# A nanobody at the surface of an integrase

The target was a site-specific integrase from Thermoleophilia, possibly a single domain of it: MRHTGEHRHGWRLRAMIVVLWRAGLRIHEALALAEHDLDPRCGSLLVRNGKGGKRRELGMDEWGWEQLRPWLTARPELPGGKLFCIIDGPTRGRPWSSAAVRRECRRLAAQAGVRRRFAPHQLRTRTRSS

The starting nanobody was: DVQLVESGGGLVHPGGSLRLSCAASGRTSLILVMGWFRQAPGKDREFVAAIVTEDGRTYYADSVQGRFTISRDNDKNSVYLQMNSLKPEDTAVYYCAADALLRRVHNAEYYDYWGRGTQVTVSS

Here is the predicted structure of the unmutated complex.
């Protein structure tokens, strides 16, 4: 019998991108999130070790929470730990890494053909709002 | 916010059946789990059943397994509890509950949204 588990990598990556873009977390802040740091009722995420090591709450709109639904539904079926965790293999359930996030993003961009639009000197800091 | 309204409670003889309904309104797109809890006078509130809105997984308390069936209608944002083979110990106020996270579904403290309850009485 087939599981929804084969889609879990896509759901995890979408959730990561949404918290980075829509909630404005840095990669290391997102990777430090536990499930109990999420408050969808209030629309907030608790960042425990943010800029300067200080705790802060960041907001995310309802669209953002809707994008997280598939991953939030799947995550409890994996071993307990951080919100973003390894899905397969002997390290299943252990924290996901920033290197892995960056690798997955590059893989997604290559699949979409986005590589052809990047010139070497066109990469700039992005503007973040929130 | 989310509002939950129960209906379908009543008085029934042992061995009978009832179907409870719970309609959700408001910010229903945030709900990942809906379920039923019950509380008899002088007892703690206890888990009955739950259903995950995204994939339809169901959970039942051991005391109701095989007798009760939870189902949902996503188009109407509603869940139903079909209660068959009712016993006097099923007498309680039944509460609909919902939450935006999928945590320990058996644990009432992890549900943020609650209805007012509907009385079910099973007696001769």
């Amino acid at each position: 019998m087939r599981h929804t588990g084969e889609h879990r990598h896509g759901w995890r990556l979408r959730a990561m991108i949404v918290v980075l873009w829509r909630a404005g977390l840095r990669i290391h802040e997102a990777l430090a999130l536990a499930e109990h740091d999420l408050d969808p009722r209030c629309g907030s995420l608790l960042v425990r070790n943010g800029k300067g090591g200080k705790r802060r709450e960041l907001g995310m709109d309802e669209w953002g929470w809707e994008q997280l639904r598939p991953w939030l539904t799947a995550r409890p079926e994996l071993p307990g730990g951080k919100l973003f965790c390894i899905i397969d293999g002997p390290t299943r359930g252990r924290p996901w890494s920033s290197a892995a996030v960056r690798r997955e993003c590059r893989r997604l961009a290559a699949q979409a053909g986005v590589r052809r639009r990047f010139a070497p000197h066109q990469l700039r800091t992005r503007t973040r709002s929130s | 916010d989310v509002q939950l309204v129960e209906s379908g409670g009543g008085l029934v003889h042992p061995g009978g059946s009832l179907r409870l309904s719970c309609a959700a309104s408001g910010r229903t797109s945030l709900i990942l789990v809906m379920g039923w809890f019950r509380q008899a006078p002088g007892k703690d509130r206890e888990f009955v059943a739950a259903i995950v809105t995204e994939d339809g997984r169901t959970y039942y308390a051991d005391s109701v397994q095989g007798r009760f069936t939870i189902s949902r209608d996503n188009d109407k944002n509603s869940v139903y509890l079909q209660m068959n083979s009712l016993k006097p110990e099923d007498t309680a106020v039944y509460y609909c509950a919902a939450d935006a996270l999928l945590r320990r579904v058996h644990n009432a403290e992890y549900y943020d949204y609650w209805g007012r309850g509907t009385q079910v009485t099973v007696s001769s």

Residues are numbered sequentially along each chain, not by an antibody scheme. The target's site combined a helical stretch, from Glu62 to Glu77, with a loop carrying Leu38, Pro40 and Arg41. The nanobody's CDR1 and CDR2 loops mainly faced the helical stretch, while CDR3 reached both parts.

Every structure and binding effect described here was predicted by computation, not measured. Each candidate was made from the best design so far, and its substitutions were carried forward only if it improved on that design.

## CDR1 and CDR3 across the site

The first candidate combined Ser29Thr, Leu30Asp, Ala100Gly and Tyr113Asn. Ser29 had hydrogen-bonded to the target's Glu66 and Arg69, while the others lay against Trp65, Pro40 and Arg41, respectively. The calculation strongly disfavored it. No reliable binding pose emerged, though placing aspartate near the target's glutamates may have contributed.

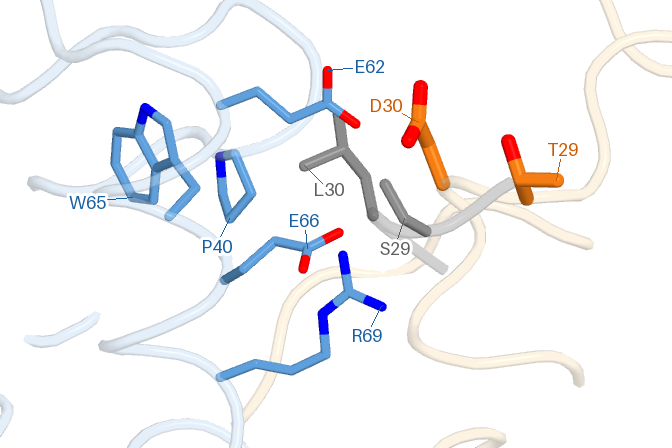
Leu30Asp and Ser29Thr near Glu62, Trp65 and Glu66, with old side chains gray, new ones orange and target residues blue. Only one of the repeated predictions is pictured each time, with dashes for its possible hydrogen bonds; the text goes by what most predictions agree on, which may be fewer bonds.

Leu102Ser changed a leucine that rested on the target's Thr73 and Pro76. This candidate was predicted to bind much more weakly and could not be placed with confidence. A small polar serine probably could not replace the leucine's nonpolar packing.

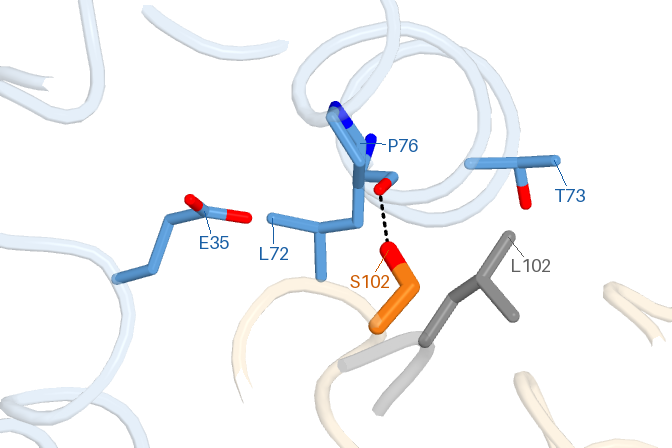
Leu102Ser beside target Leu72, Thr73 and Pro76.

Ala100Leu changed an alanine that touched the target's Pro40. The candidate was predicted to bind more tightly and became the best design so far. Leucine reached both Pro40 and Arg41, and covering more of that loop apparently outweighed a lost salt bridge between the nanobody's Asp1 and Arg41 of the target.

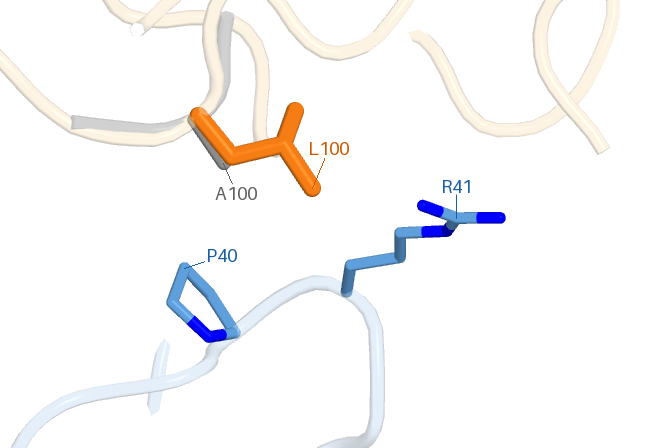
Ala100Leu beside target Pro40 and Arg41.

Next came Leu32Glu, where leucine had lain against the target's Arg69 and Leu72. Predicted binding was far weaker, with no dependable pose. Despite the nearby arginine, this spot seemed to need nonpolar contact more than an opposite charge.

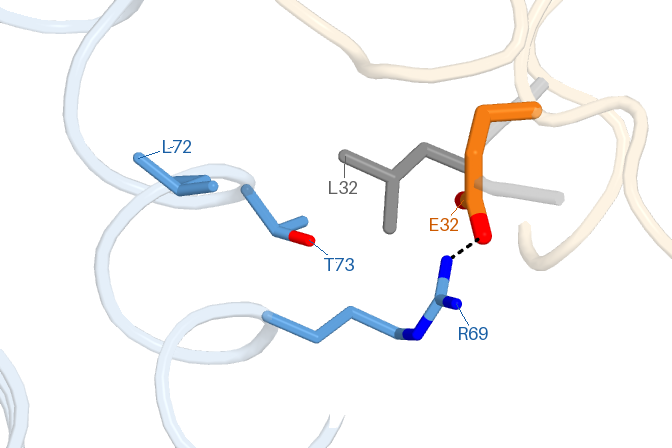
Leu32Glu near target Arg69, Leu72 and Thr73.

Leu32Val revisited that position alongside Leu101Phe, whose leucine had touched the target's Leu38 and Pro40. The pair was heavily disfavored by the calculation and gave no convincing complex. Valine may have been too short, or phenylalanine too bulky.

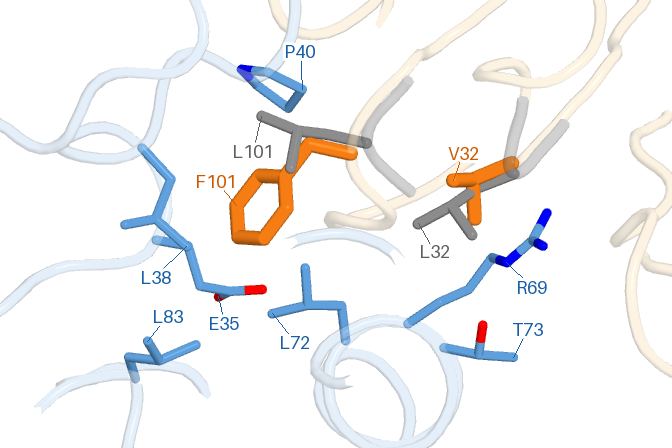
Leu101Phe and Leu32Val among target Leu38, Pro40, Arg69 and Leu72.

## Along CDR3

Leu100Tyr and Leu102Ile altered the residue on the target's Pro40 and Arg41 and the one on its Thr73 and Pro76. The calculation favored this candidate, so both substitutions were carried forward. Each new side chain kept the same partners. A closer fit was plausible, but neither substitution could be credited alone.

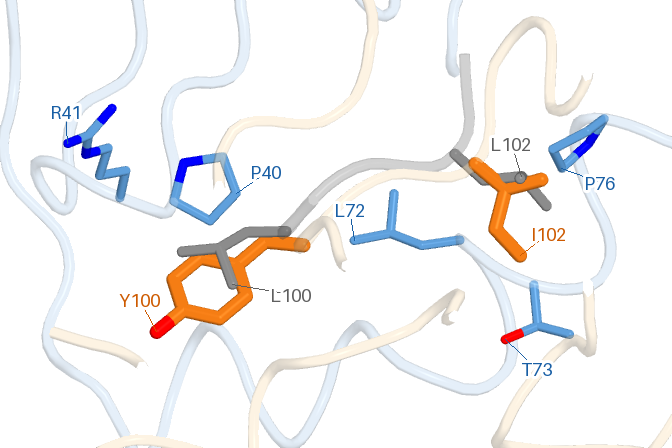
Leu102Ile and Leu100Tyr with target Pro40, Arg41, Thr73 and Pro76.

Val105Pro replaced a valine that had no persistent contact with the target. Predicted binding was about the same, and the substitution was not kept. Proline made no lasting contact either, and the loop seemed to accommodate it.

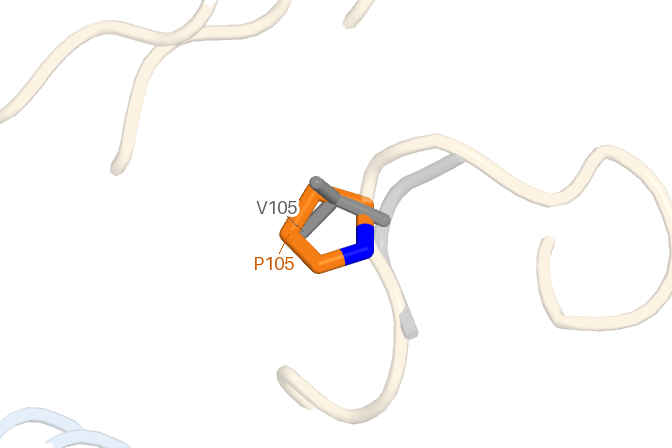
Val105Pro, with no target residue near enough to draw.

## Where all three loops met the target

Arg27Ser, Val52Gly, Ile102Leu and Asp112Glu came together. Arg27 had formed a salt bridge with the target's Glu62, and Ile102 had covered Thr73 and Pro76. Val52 and Asp112 had only grazed the target's Thr73 and Arg41, respectively. The candidate was predicted to bind far more weakly, and its placement was uncertain. Losing the salt bridge was one possible cause.

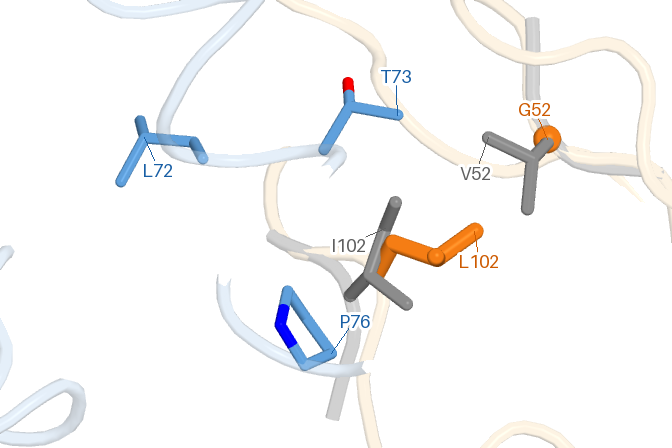
Ile102Leu and Val52Gly, overlaid on the earlier design's pose, near target Leu72, Thr73 and Pro76.

Another candidate carried Leu30Pro, Leu32Phe, Glu54Gln and Tyr100His. Leu30 had touched the target's Glu62, Trp65 and Glu66, Leu32 its Arg69 and Leu72, and Tyr100 its Pro40 and Arg41. Glu54 had paired with the charge on target Arg69 and touched Thr73. The calculation sharply disfavored the set and found no trustworthy pose. Proline might have distorted CDR1, though altered packing or the missing charge could also have mattered.

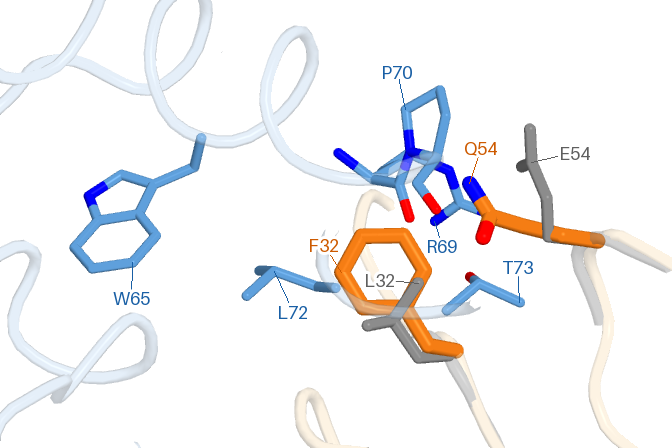
Glu54Gln and Leu32Phe, overlaid on the earlier design's pose, near target Arg69, Leu72 and Thr73.

Arg27Leu, Thr53Gln, Leu101Val and Tyr113Asp followed. In order, the old residues had supplied the salt bridge to target Glu62, a hydrogen bond to Arg69, packing against Leu38 and Pro40, and contact with Arg41. Much weaker binding was predicted. Without a credible pose, the loss could not be traced to any one contact.

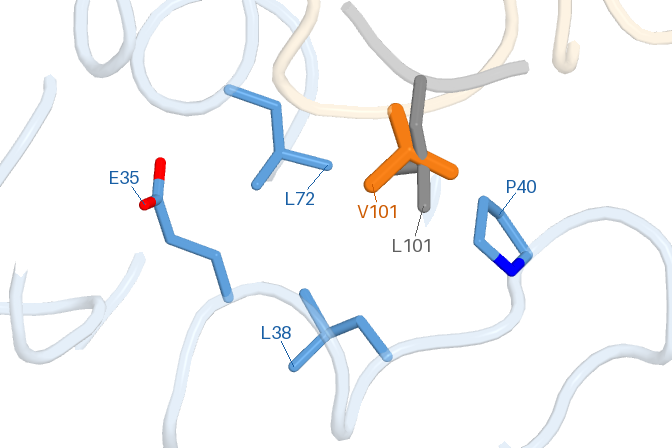
Leu101Val near target Leu38, Pro40 and Leu72.

## Around the Pro40 loop and beyond the contact surface

Tyr100Leu and Tyr111Phe changed one tyrosine lying on the target's Pro40 and Arg41 and another with no stable target contact. The prediction hardly moved, so neither was adopted. Leu100 kept both partners, Phe111 remained uninvolved, and the nanobody's Asp112 gained a salt bridge to target Arg41. Leucine and tyrosine thus seemed similarly suited to position 100.

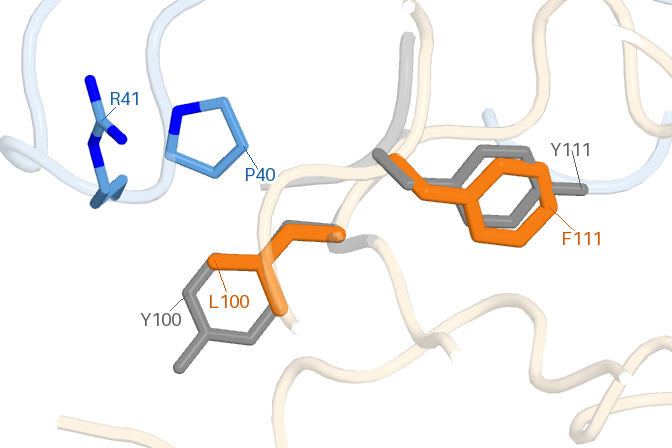
Tyr100Leu and Tyr111Phe with target Pro40 and Arg41.

Leu30Trp and Asp112Gly replaced the leucine on the target's Glu62, Trp65 and Glu66, and an aspartate that brushed Arg41. This pair was strongly disfavored by the calculation. Tryptophan touched Pro40 and hydrogen-bonded to Glu62 but left Trp65 and Glu66, while glycine made no steady contact. The large ring may have fitted poorly against the helix, or glycine may have loosened CDR3.

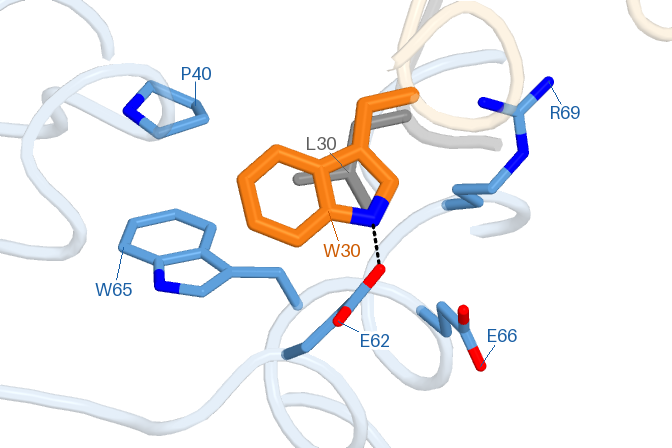
Leu30Trp among target Pro40, Glu62, Trp65 and Glu66.

Tyr100Leu then returned with Thr58Ile, Asn107Arg and Tyr110Asn. Of the old residues, only Tyr100 had consistently touched the target, at Pro40 and Arg41. Tighter binding was predicted, and all four entered the best design so far. Leu100 held the same partners and the others gained none, so the contacts did not explain the improvement.

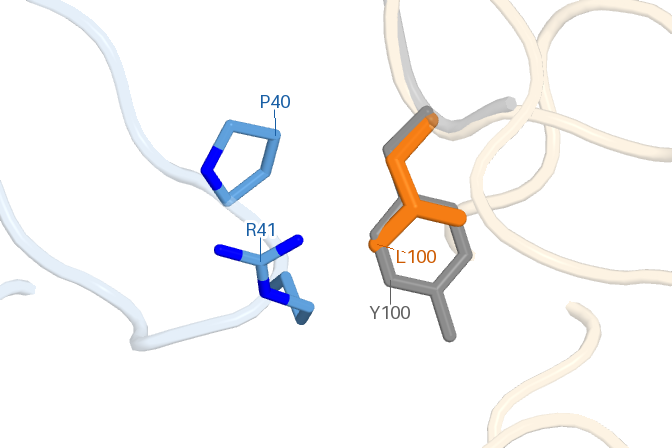
Tyr100Leu beside target Pro40 and Arg41.

Val105Pro and Tyr111Phe were now paired, both at positions without lasting target contact. The candidate was predicted to bind more weakly. Neither new residue engaged the target, so an indirect effect on loop shape was possible. Each had appeared earlier in a neutral candidate, suggesting that tolerance depended on the surrounding sequence.

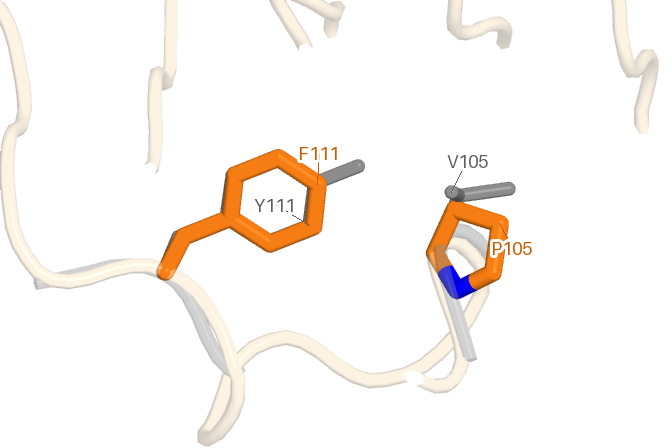
Val105Pro and Tyr111Phe, with no target residue close enough to show.

## The helical face from Arg69 to Glu77

Glu54Gln and Asp55Gln exchanged two CDR2 acids for amides. Glu54 had formed a salt bridge with the target's Arg69 and also touched Pro70 and Thr73. Asp55 had rested on target Thr73, near the like charge of Glu77. Predicted binding weakened greatly. Gln54 retained only packing against Arg69, while Gln55 stayed on Thr73. The lost salt bridge and packing probably outweighed any relief from repulsion.

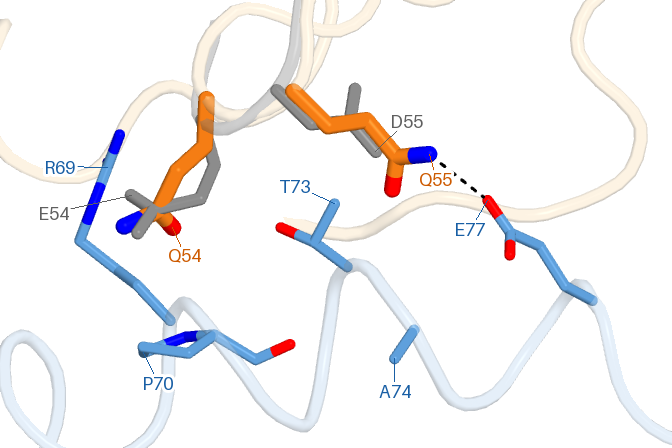
Glu54Gln and Asp55Gln facing target Arg69, Pro70, Thr73 and Glu77.

Ile58Thr, Leu100Tyr, Ile102Pro and Arg107Gly were tried together. Leu100 had covered the target's Pro40 and Arg41, and Ile102 its Thr73 and Pro76, while the other two had no regular partners. The calculation disfavored this candidate by a wide margin. Tyr100 kept its contacts, but Pro102 only skimmed target Leu72, Thr73 and Pro76. Elsewhere, the nanobody's Ser29 traded packing on Glu66 for a hydrogen bond to Glu62, and its Glu54 lost touch with Pro70. Poorer packing at position 102 was a likely contributor, though it was not isolated.

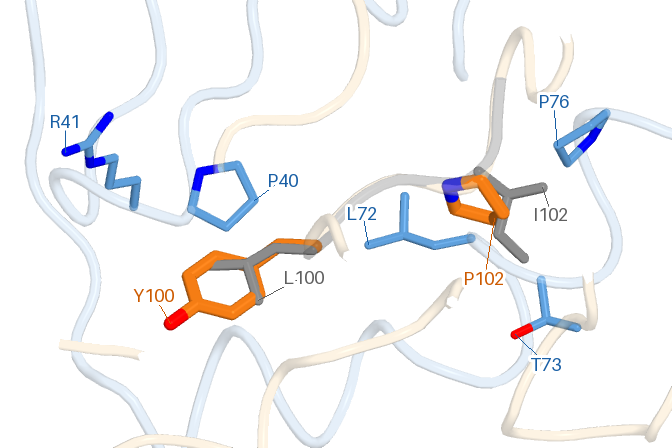
Leu100Tyr and Ile102Pro with target Pro40, Arg41, Thr73 and Pro76.

## The whole interface

The best design overall carried Thr58Ile, Ala100Leu, Leu102Ile, Asn107Arg and Tyr110Asn. Its interface was confidently modelled, and it was predicted to bind far more tightly than the starting nanobody.

Its sequence was: DVQLVESGGGLVHPGGSLRLSCAASGRTSLILVMGWFRQAPGKDREFVAAIVTEDGRIYYADSVQGRFTISRDNDKNSVYLQMNSLKPEDTAVYYCAADLLIRRVHRAENYDYWGRGTQVTVSS

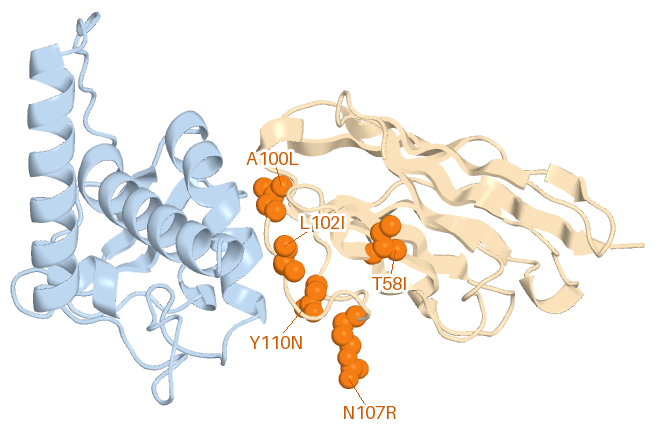
The final complex, with the target pale blue, the nanobody pale orange and side chains that differ from the start as orange spheres.

So what did this target want? In CDR3, the predictions favored substantial, largely nonpolar side chains: leucine or tyrosine at position 100 against the target's Pro40 and Arg41, and isoleucine or leucine at 102 against its Thr73 and Pro76. Ala100Leu was the only gain isolated to one substitution.

The favored designs also kept leucines at 30, 32 and 101, and Tyr113 against target Arg41. Their polar contacts joined the nanobody's Arg27 to Glu62, its Ser29 to Glu66, and its Thr53 and Glu54 to Arg69. Most of this evidence came from combined substitutions, and the salt bridge from nanobody Arg57 to target Glu77 was never tested.

The clearest things to avoid, according to the predictions, were glutamate at 32 and serine at 102. With less certainty, they also argued against proline at 102, resizing the retained leucines, and removing the charges at 27 and 54.